Biochemist: The target is a DUF1330 domain-containing protein: MPAAYALAHLHGRSPHPDVIEYLERIQATLDPFHGRFLIHGDTLEVVEGEWPGSVVLIEFPGGMADAREWYASPAYQDILALRTDHTDGDVILADGVGPGYDPLERAEKLRSADPTGYAR

The starting antibody Fv is: VH: EVQLVQSGAEVKKPGESLKISCKGSGYFFAVNWIGWVRQMPGKGLEWMGMIFPNNSKTYYSEKFKVQVTISADKSISTAYLQWSSLKASDTAMYYCARRRFPRPKAFDYWGQGTLVTVSS VL: DIVMTQTPLSLSVTPGQPASISCRSSQSLVIRSNRHGLHWYLQKPGQSPQLLIYEASKRASGVPDRFSGSGSGTDFTLKISRVEAEDVGVYYCMQSKGDVYTFGQGTKVEIK

Here is the predicted structure of the unmutated complex.
């Protein structure tokens, strides 16, 4: 089962005590779901376009079910406003690809003779 | 693809109870608000209230607060609007609509509506 | 509750001409982070409402650029630069500043 990820693009951040509290409490909300930070910071290099602010990437080895249960959990919901009241941005949950994923699989699908042939 | 599918039209008599439903799909139902909107025949839109399915937090318009009950069952991605005793003045079209959490606080997807007719 | 007042309530427009709809609130709709809790919807005949503009000026996905929103505080305007036949219907503003939302009365737009 592929891992899942929480990816956040955060900007407009205000240095507010609530944001500090959020940071102090977030790992405890992730631990029951085996969530772990892979990227957490403002150090990035923009190579194309614009990316104001920072990026956060959290991995859930147990997959999308763990990511969804984490986000909806009482523990995370209890601290969520501490961030959302003082920070702009977007957060998504996304499936990872499995081991051995090859981008040629995507290219082959796009070249398909059946333009409606994608499984539902 | 985000969809909100409402239960079918209802013809009822005054004094009867009714529970209509709104099933969401294509998104994380539990952590987005569902609002209910009434439209009486030939009239405008009236916001009735909304629910956050994850914790069942509800807000009501003062006008509807004691007249209807809004509920949700997140395990089946369904929100409900319920009357204990219908009146002829409850004849209207009822829409459910999704509001994203935390923002924007706008209804971006709407159900097809449920027509409720209450007549003796 | 915050009262939302739309003007005009009815508007008859020749195709290709501009249209403008005003929405006024009884209280400021500025919310935290200087966002506006003001949104516009269109209900075409026989259809569910659809979101056009959110947070005063942002177009919803798939909405043509002939629709624009402006305003701040208590006064907001929806503009259609060139009205087309498919734009007929009733336009509503809605406020969502607090926990209780309210719609304006609606503005019916017809083609002449």
């Amino acid at each position: 089962m592929p891992a899942a990820y929480a990816l956040a693009h955060l900007h407009g951040r205000s240095p507010h005590p609530d944001v500090i509290e959020y940071l102090e409490r977030i790992q405890a909300t992730l631990d029951p779901f085996h969530g772990r930070f892979l990227i957490h910071g403002d150090t990035l290099e923009v190579v194309e376009g614009e990316w104001p602010g920072s990026v956060v990437l959290i991995e859930f080895p147990g997959g999308m079910a763990d990511a969804r249960e984490w986000y909806a959990s009482p523990a995370y919901q209890d601290i969520l406003a501490l961030r959302t009241d003082h920070t702009d941005g977007d957060v998504i949950l996304a499936d990872g690809v499995g081991p051995g994923y090859d981008p040629l699989e995507r290219a082959e699908k796009l070249r398909s003779a059946d333009p409606t042939g994608y499984a539902r | 693809e985000v969809q909100l599918v409402q239960s079918g039209a209802e013809v009822k008599k005054p004094g009867e109870s009714l529970k209509i439903s709104c099933k969401g799909s294509g998104y994380f139902f539990a952590v987005n608000w569902i609002g209910w909107v009434r439209q009486m025949p030939g009239k405008g839109l009236e916001w009735m209230g909304m629910i956050f399915p994850n914790n069942s937090k509800t807000y009501y318009s003062e006008k509807f607060k004691v007249q209807v009950t809004i509920s949700a069952d997140k395990s089946i991605s369904t929100a409900y609007l319920q009357w204990s005793s219908l009146k002829a003045s409850d004849t209207a079209m009822y829409y459910c609509a999704r509001r994203r959490f935390p923002r924007p606080k706008a209804f971006d997807y709407w159900g097809q509506g449920t027509l409720v007719t209450v007549s003796s | 509750d915050i009262v939302m007042t739309q003007t005009p309530l009815s508007l008859s427009v020749t195709p290709g001409q501009p249209a403008s709809i005003s929405c006024r609130s009884s209280q400021s709709l500025v919310i935290r982070s200087n966002r506006h809790g003001l949104h516009w919807y269109l209900q075409k005949p026989g259809q569910s409402p659809q979101l056009l503009i959110y947070e005063a000026s942002k177009r919803a996905s798939g909405v043509p650029d002939r629709f624009s929103g402006s305003g701040s505080g208590t006064d907001f305007t929806l503009k259609i630069s060139r009205v087309e036949a498919e734009d007929v219907g009733v336009y509503y503003c809605m406020q969502s500043k607090g926990d209780v939302y309210t719609f304006g009365q609606g503005t019916k737009v017809e083609i002449k």

All structures and changes in binding discussed here are computed, not measured.

Numbering sequentially along each chain, could heavy-chain F to Q at position 52 give a tighter hold?

Structural biologist: No, the predicted hold is looser. F52 only grazes target Q77, and the candidate has no reliable pose, so the contacts leave the loss largely unexplained.

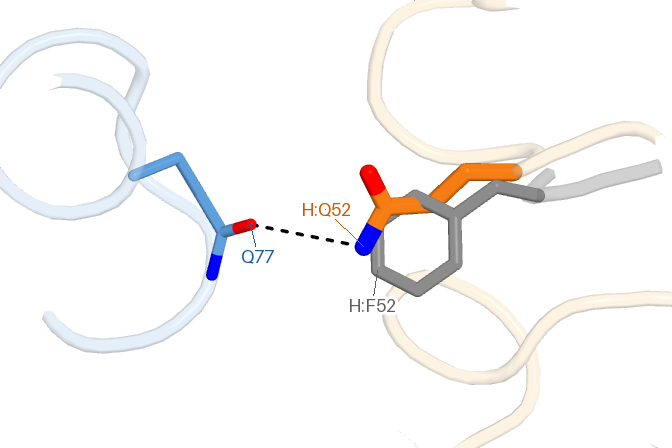
Heavy-chain F to Q at position 52 beside target Q77, with the old side chain gray, the new one orange and the target blue. Here and below, any dashes link polar atoms that lie close in one sampled model; the text goes by what most predictions agree on, which may be fewer bonds.

Biochemist: Is heavy-chain R to K at position 103, with light-chain R to Y at position 35, an improvement?

Structural biologist: No, a predicted regression. Heavy-chain R103 hydrogen-bonds to target T84's backbone, and light-chain R35 forms a salt bridge with target D88. Either contact could suffer, but the new arrangement is uncertain.

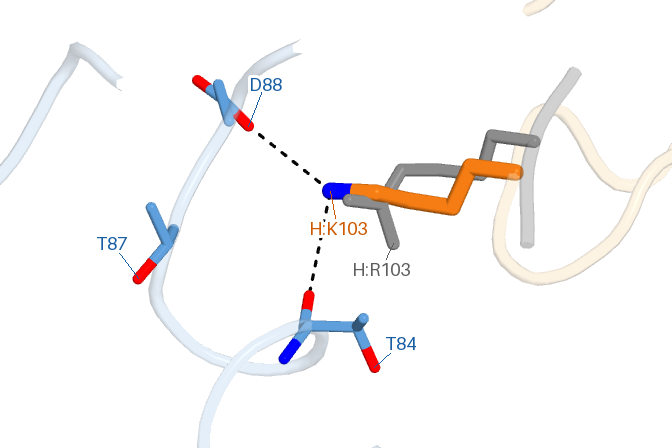
Heavy-chain R to K at position 103, with target T84, T87 and D88.

Biochemist: What does heavy-chain F to P at both positions 28 and 101 do to engagement?

Structural biologist: Predicted engagement is far weaker. F28 rests against target R68, Y71 and L93, and F101 against target L80. No dependable pose emerges, but prolines probably cannot replace those broad aromatic surfaces.

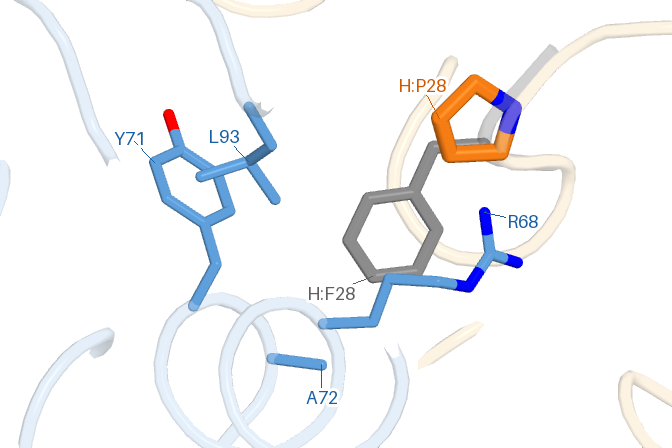
Heavy-chain F to P at position 28, overlaid on the earlier pose with target R68, Y71, A72 and L93.

Biochemist: Which way does binding move with heavy-chain F to W at position 28 and light-chain R to K at position 35?

Structural biologist: Downward, in the prediction, with an uncertain pose. Tryptophan stays aromatic and lysine positive, so shape may matter around target Y71, D88 or both.

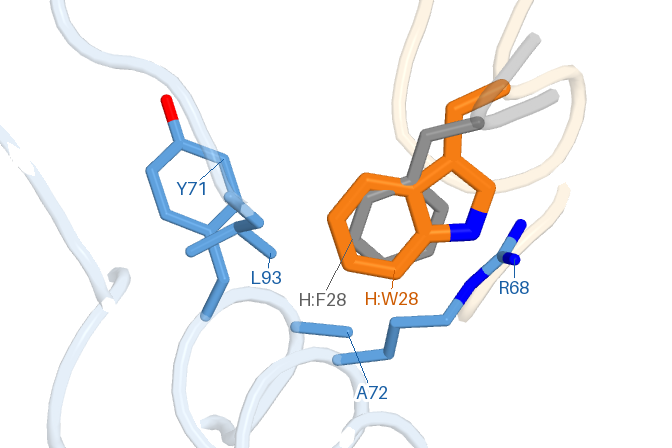
Heavy-chain F to W at position 28, with target R68, Y71, A72 and L93.

Biochemist: Does it attach better with heavy-chain F to L at position 28, N to I at 32 and N to Y at 54, plus light-chain L to V at 29?

Structural biologist: No, it is expected to attach less well. Heavy-chain N32 and light-chain L29 lack steady target contacts. Suspicion falls on losing heavy-chain F28's ring or N54's hydrogen bond to target A72's backbone, though the new contacts are unknown.

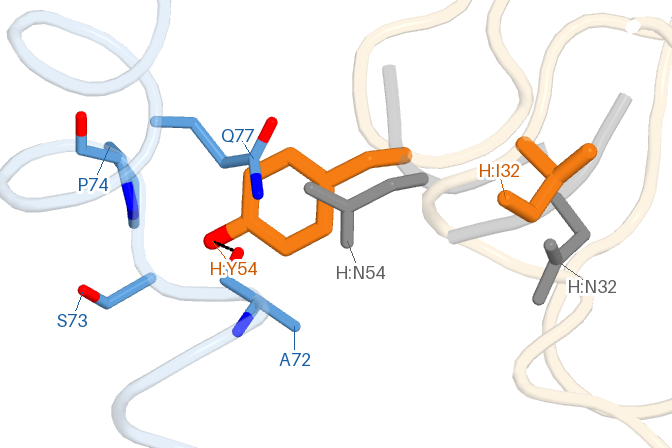
Heavy-chain N to Y at position 54 and N to I at 32, with target A72, S73, P74 and Q77.

Biochemist: Could heavy-chain F to L at position 52, F to Y at 101 and P to A at 104, plus light-chain V to T at 100, tighten the hold?

Structural biologist: No, the modelled hold loosens. Of these, only heavy-chain F101 has a substantial contact, with target L80. Without a trustworthy pose, I cannot single out a swap.

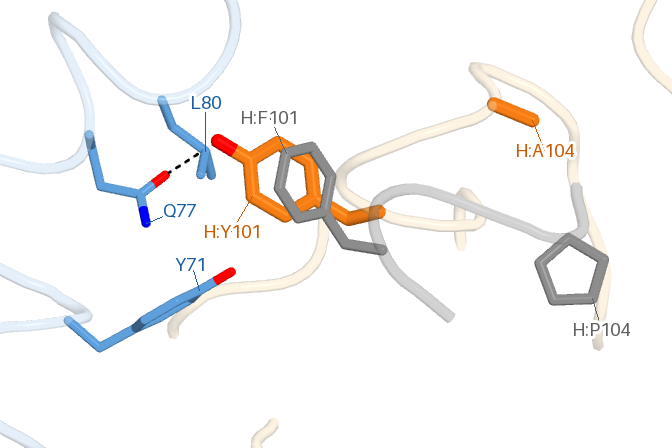
Heavy-chain F to Y at position 101 and P to A at 104, with target Y71, Q77 and L80.

Biochemist: Do heavy-chain F to L at position 28, N to Y at 54, K to R at 105 and A to L at 106 improve binding?

Structural biologist: No, a large regression is predicted, with no settled pose. K105 and A106 lack steady target contacts, so losing F28 and N54 is again a plausible cause.

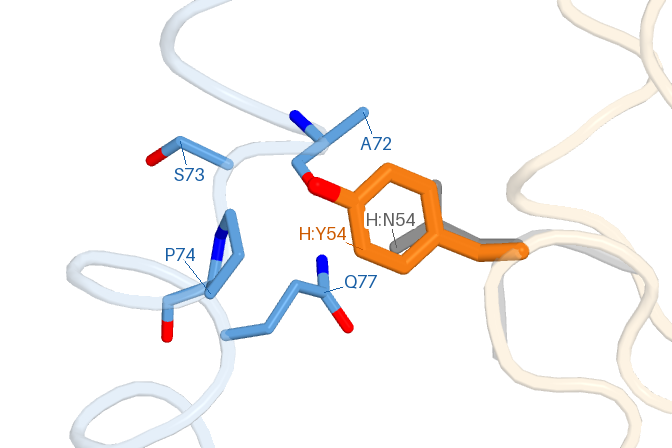
Heavy-chain N to Y at position 54, overlaid on the earlier pose with target A72, S73, P74 and Q77.

Biochemist: What do you expect from light-chain R to Y at position 35 alone?

Structural biologist: Weaker predicted engagement. The pose is unresolved, but neutral tyrosine cannot keep the salt bridge to target D88, which likely explains the drop.

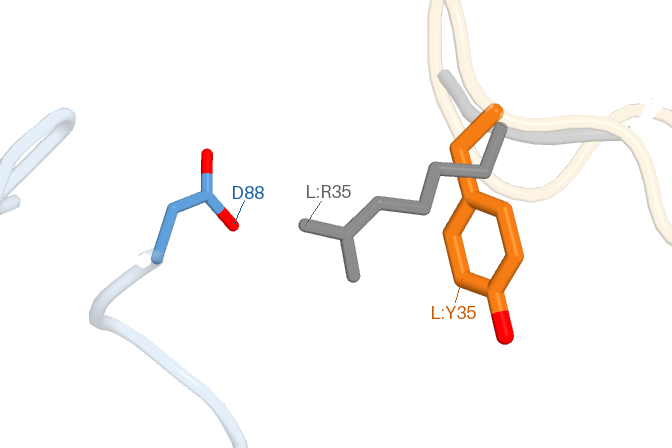
Light-chain R to Y at position 35, overlaid on the earlier pose with target D88.

Biochemist: Where does binding go with heavy-chain F to V at position 28 and N to Q at 54?

Structural biologist: Predicted binding falls sharply. Valine may underfill the patch around target Y71, and the longer glutamine may miss target A72's backbone, though no reliable pose confirms either. The starting design remains the best design so far.

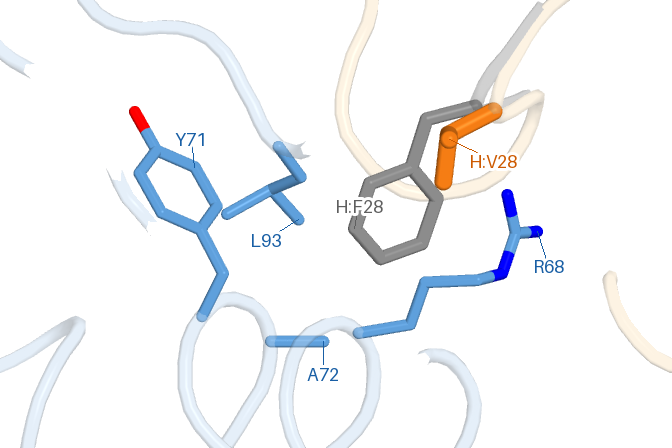
Heavy-chain F to V at position 28, overlaid on the earlier pose with target R68, Y71, A72 and L93.

Biochemist: Does it attach better with light-chain R to K at position 32 and S to M at 33?

Structural biologist: Yes, it is predicted to. R32 only brushes target D85 and H86, and S33 has no steady contact. Now K32 sits against target D85 in a salt bridge, while M33 lies along target D85, H86 and T87. Charge pairing and methionine's long, flexible side chain may both help, and both swaps carry forward.

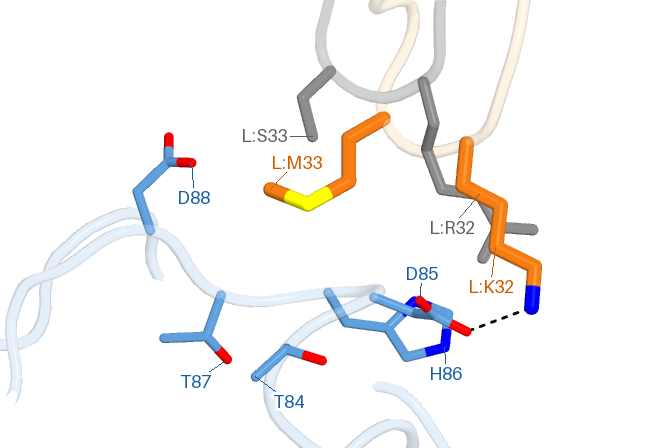
Light-chain S to M at position 33 and R to K at 32, with target T84 through D88.

Biochemist: Could adding light-chain I to G at position 31 tighten the hold?

Structural biologist: Yes, the computed hold is tighter. Neither residue steadily touches the target, but light-chain R35 gains hydrogen bonds to the backbone of target T84 and T87, and heavy-chain F101 now meets target Q77. Glycine may let its loop settle more favorably. It stays.

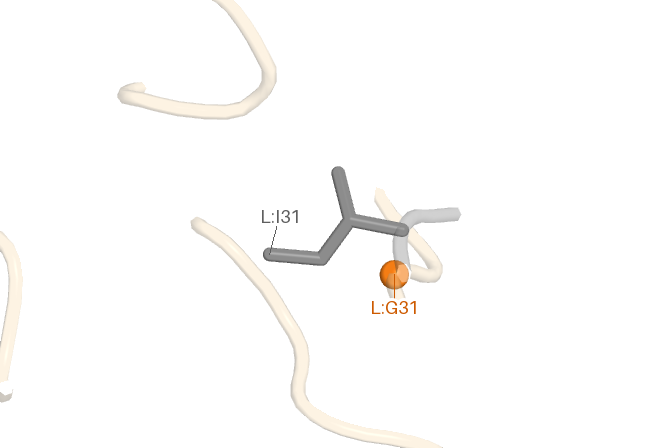
Light-chain I to G at position 31, with no target residue near enough to draw.

Biochemist: Is heavy-chain F to N at position 28 an improvement on that?

Structural biologist: No, a large predicted regression, without a dependable pose. This lone swap suggests that a small polar amide cannot replace the ring against target R68, Y71 and L93.

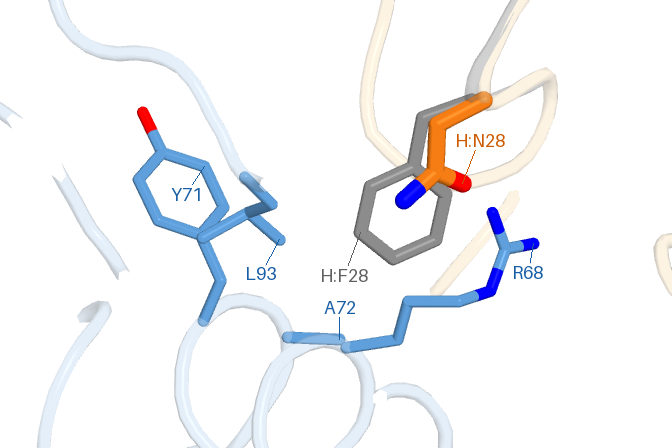
Heavy-chain F to N at position 28, overlaid on the earlier pose with target R68, Y71, A72 and L93.

Biochemist: Predict engagement after heavy-chain N to Q at position 32 and F to Y at 101, plus light-chain V to I at 100 and Y to N at 101.

Structural biologist: Stronger engagement is expected, and all four carry forward. Heavy-chain Y101 keeps the packing against target Q77 and L80 and adds a hydrogen bond to Q77, which heavy-chain F52 stops touching. The other swapped positions make no steady target contact. The new bond may help, but this tyrosine also appeared in a losing candidate, so it cannot take sole credit.

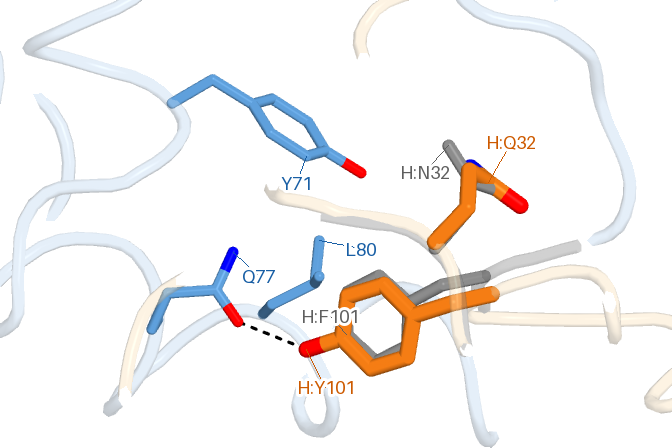
Heavy-chain F to Y at position 101 and N to Q at 32, with target Y71, Q77 and L80.

Biochemist: Which way does binding move with heavy-chain Q to A at position 32 and K to R at 105, plus light-chain K to R at 32 and M to S at 33?

Structural biologist: Far downward, by prediction. Neither heavy-chain position steadily contacts the target, and light-chain R32 keeps the salt bridge to target D85. However, light-chain M33's packing disappears, and heavy-chain Y101 loses target Q77. New hydrogen bonds from light-chain S33 and heavy-chain R103 apparently do not compensate.

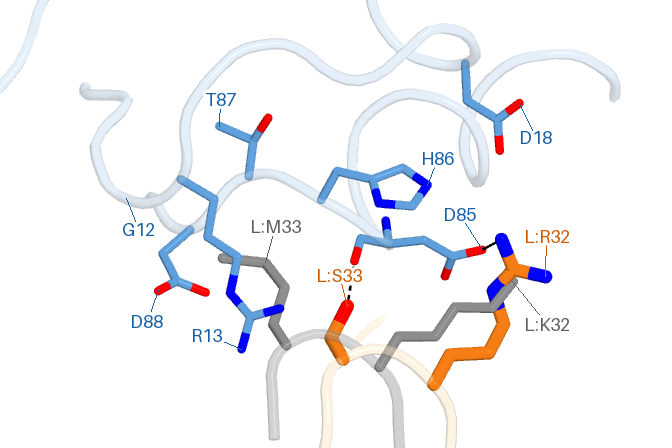
Light-chain M to S at position 33 and K to R at 32, with target residues including R13 and D85 through D88.

Biochemist: Does it attach better with light-chain M to R at position 33 and R to Y at 35?

Structural biologist: No, modelled attachment is far poorer. R33 bridges to target D88 and hydrogen-bonds to target G12, S14 and H86. Y35 hydrogen-bonds to D88 but lacks R35's charge and its bonds to target T84 and T87. Moving the positive charge along the loop seems a poor substitute.

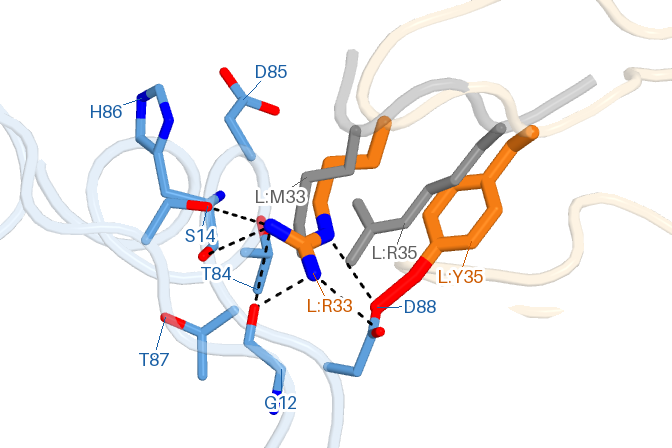
Light-chain M to R at position 33 and R to Y at 35, with target G12, S14 and T84 through D88.

Biochemist: Could just light-chain K to R at position 32 and M to S at 33 tighten the hold?

Structural biologist: No, the predicted hold loosens. R32 touches target D85 without a salt bridge, S33 merely skims it, and light-chain R35 loses its bond to target T87. That supports K32 and M33 as a pair, without separating their contributions.

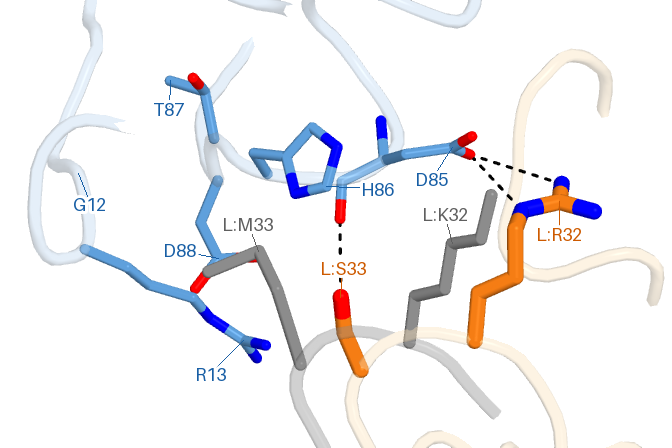
Light-chain M to S at position 33 and K to R at 32, with target G12, R13 and D85 through D88.

Biochemist: Is heavy-chain P to W at position 102 an improvement?

Structural biologist: No, a computed regression. P102 nestles against target L80 and T84. Tryptophan leaves L80, hydrogen-bonds to T84's backbone and reaches target D88, G89 and D90. Meanwhile, heavy-chain Y101 loses target Q77 and light-chain M33 loses target D85, suggesting that the bulk disturbs other contacts.

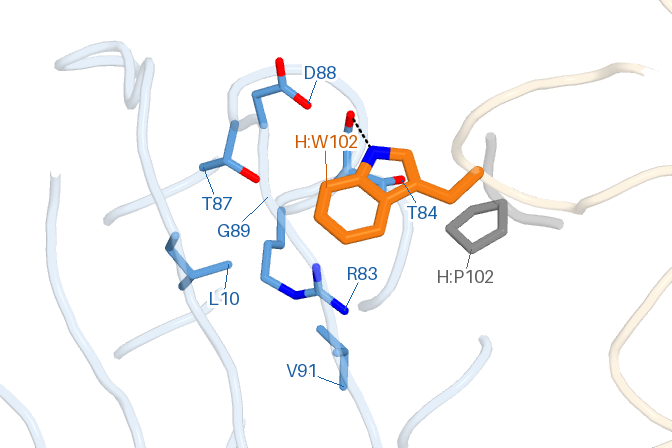
Heavy-chain P to W at position 102, with target residues including T84, D88 and G89.

Biochemist: Which design is best overall?

Structural biologist: The one carrying heavy-chain Q32 and Y101 with light-chain G31, K32, M33, I100 and N101, predicted to bind far better than the start: VH: EVQLVQSGAEVKKPGESLKISCKGSGYFFAVQWIGWVRQMPGKGLEWMGMIFPNNSKTYYSEKFKVQVTISADKSISTAYLQWSSLKASDTAMYYCARRRYPRPKAFDYWGQGTLVTVSS VL: DIVMTQTPLSLSVTPGQPASISCRSSQSLVGKMNRHGLHWYLQKPGQSPQLLIYEASKRASGVPDRFSGSGSGTDFTLKISRVEAEDVGVYYCMQSKGDINTFGQGTKVEIK

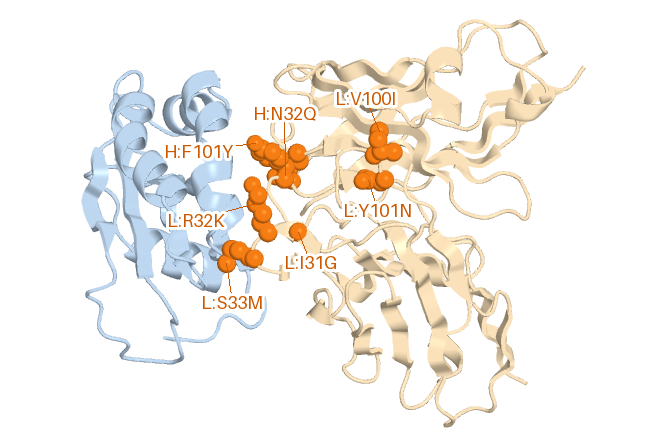
The final complex, with the target pale blue, the binder pale orange and side chains that differ from the start as orange spheres.

Biochemist: What does this target want from a binder?

Structural biologist: On the heavy chain, the predictions favor phenylalanine at 28 against target R68, Y71 and L93, with nonpolar V31 and hydrogen-bonding N54 at target A72. They favor aromatic Y101 at target Q77 and L80, beside a compact P102.

On the light chain, they favor flexible G31, M33 lying along target D85 to T87, and positive K32 and R35 facing target D85 and D88 respectively. Heavy-chain R103 also pairs with D88.

They argue against replacing heavy-chain F28, putting tryptophan at heavy-chain 102, neutralizing light-chain R35, or giving up established packing for extra hydrogen bonds.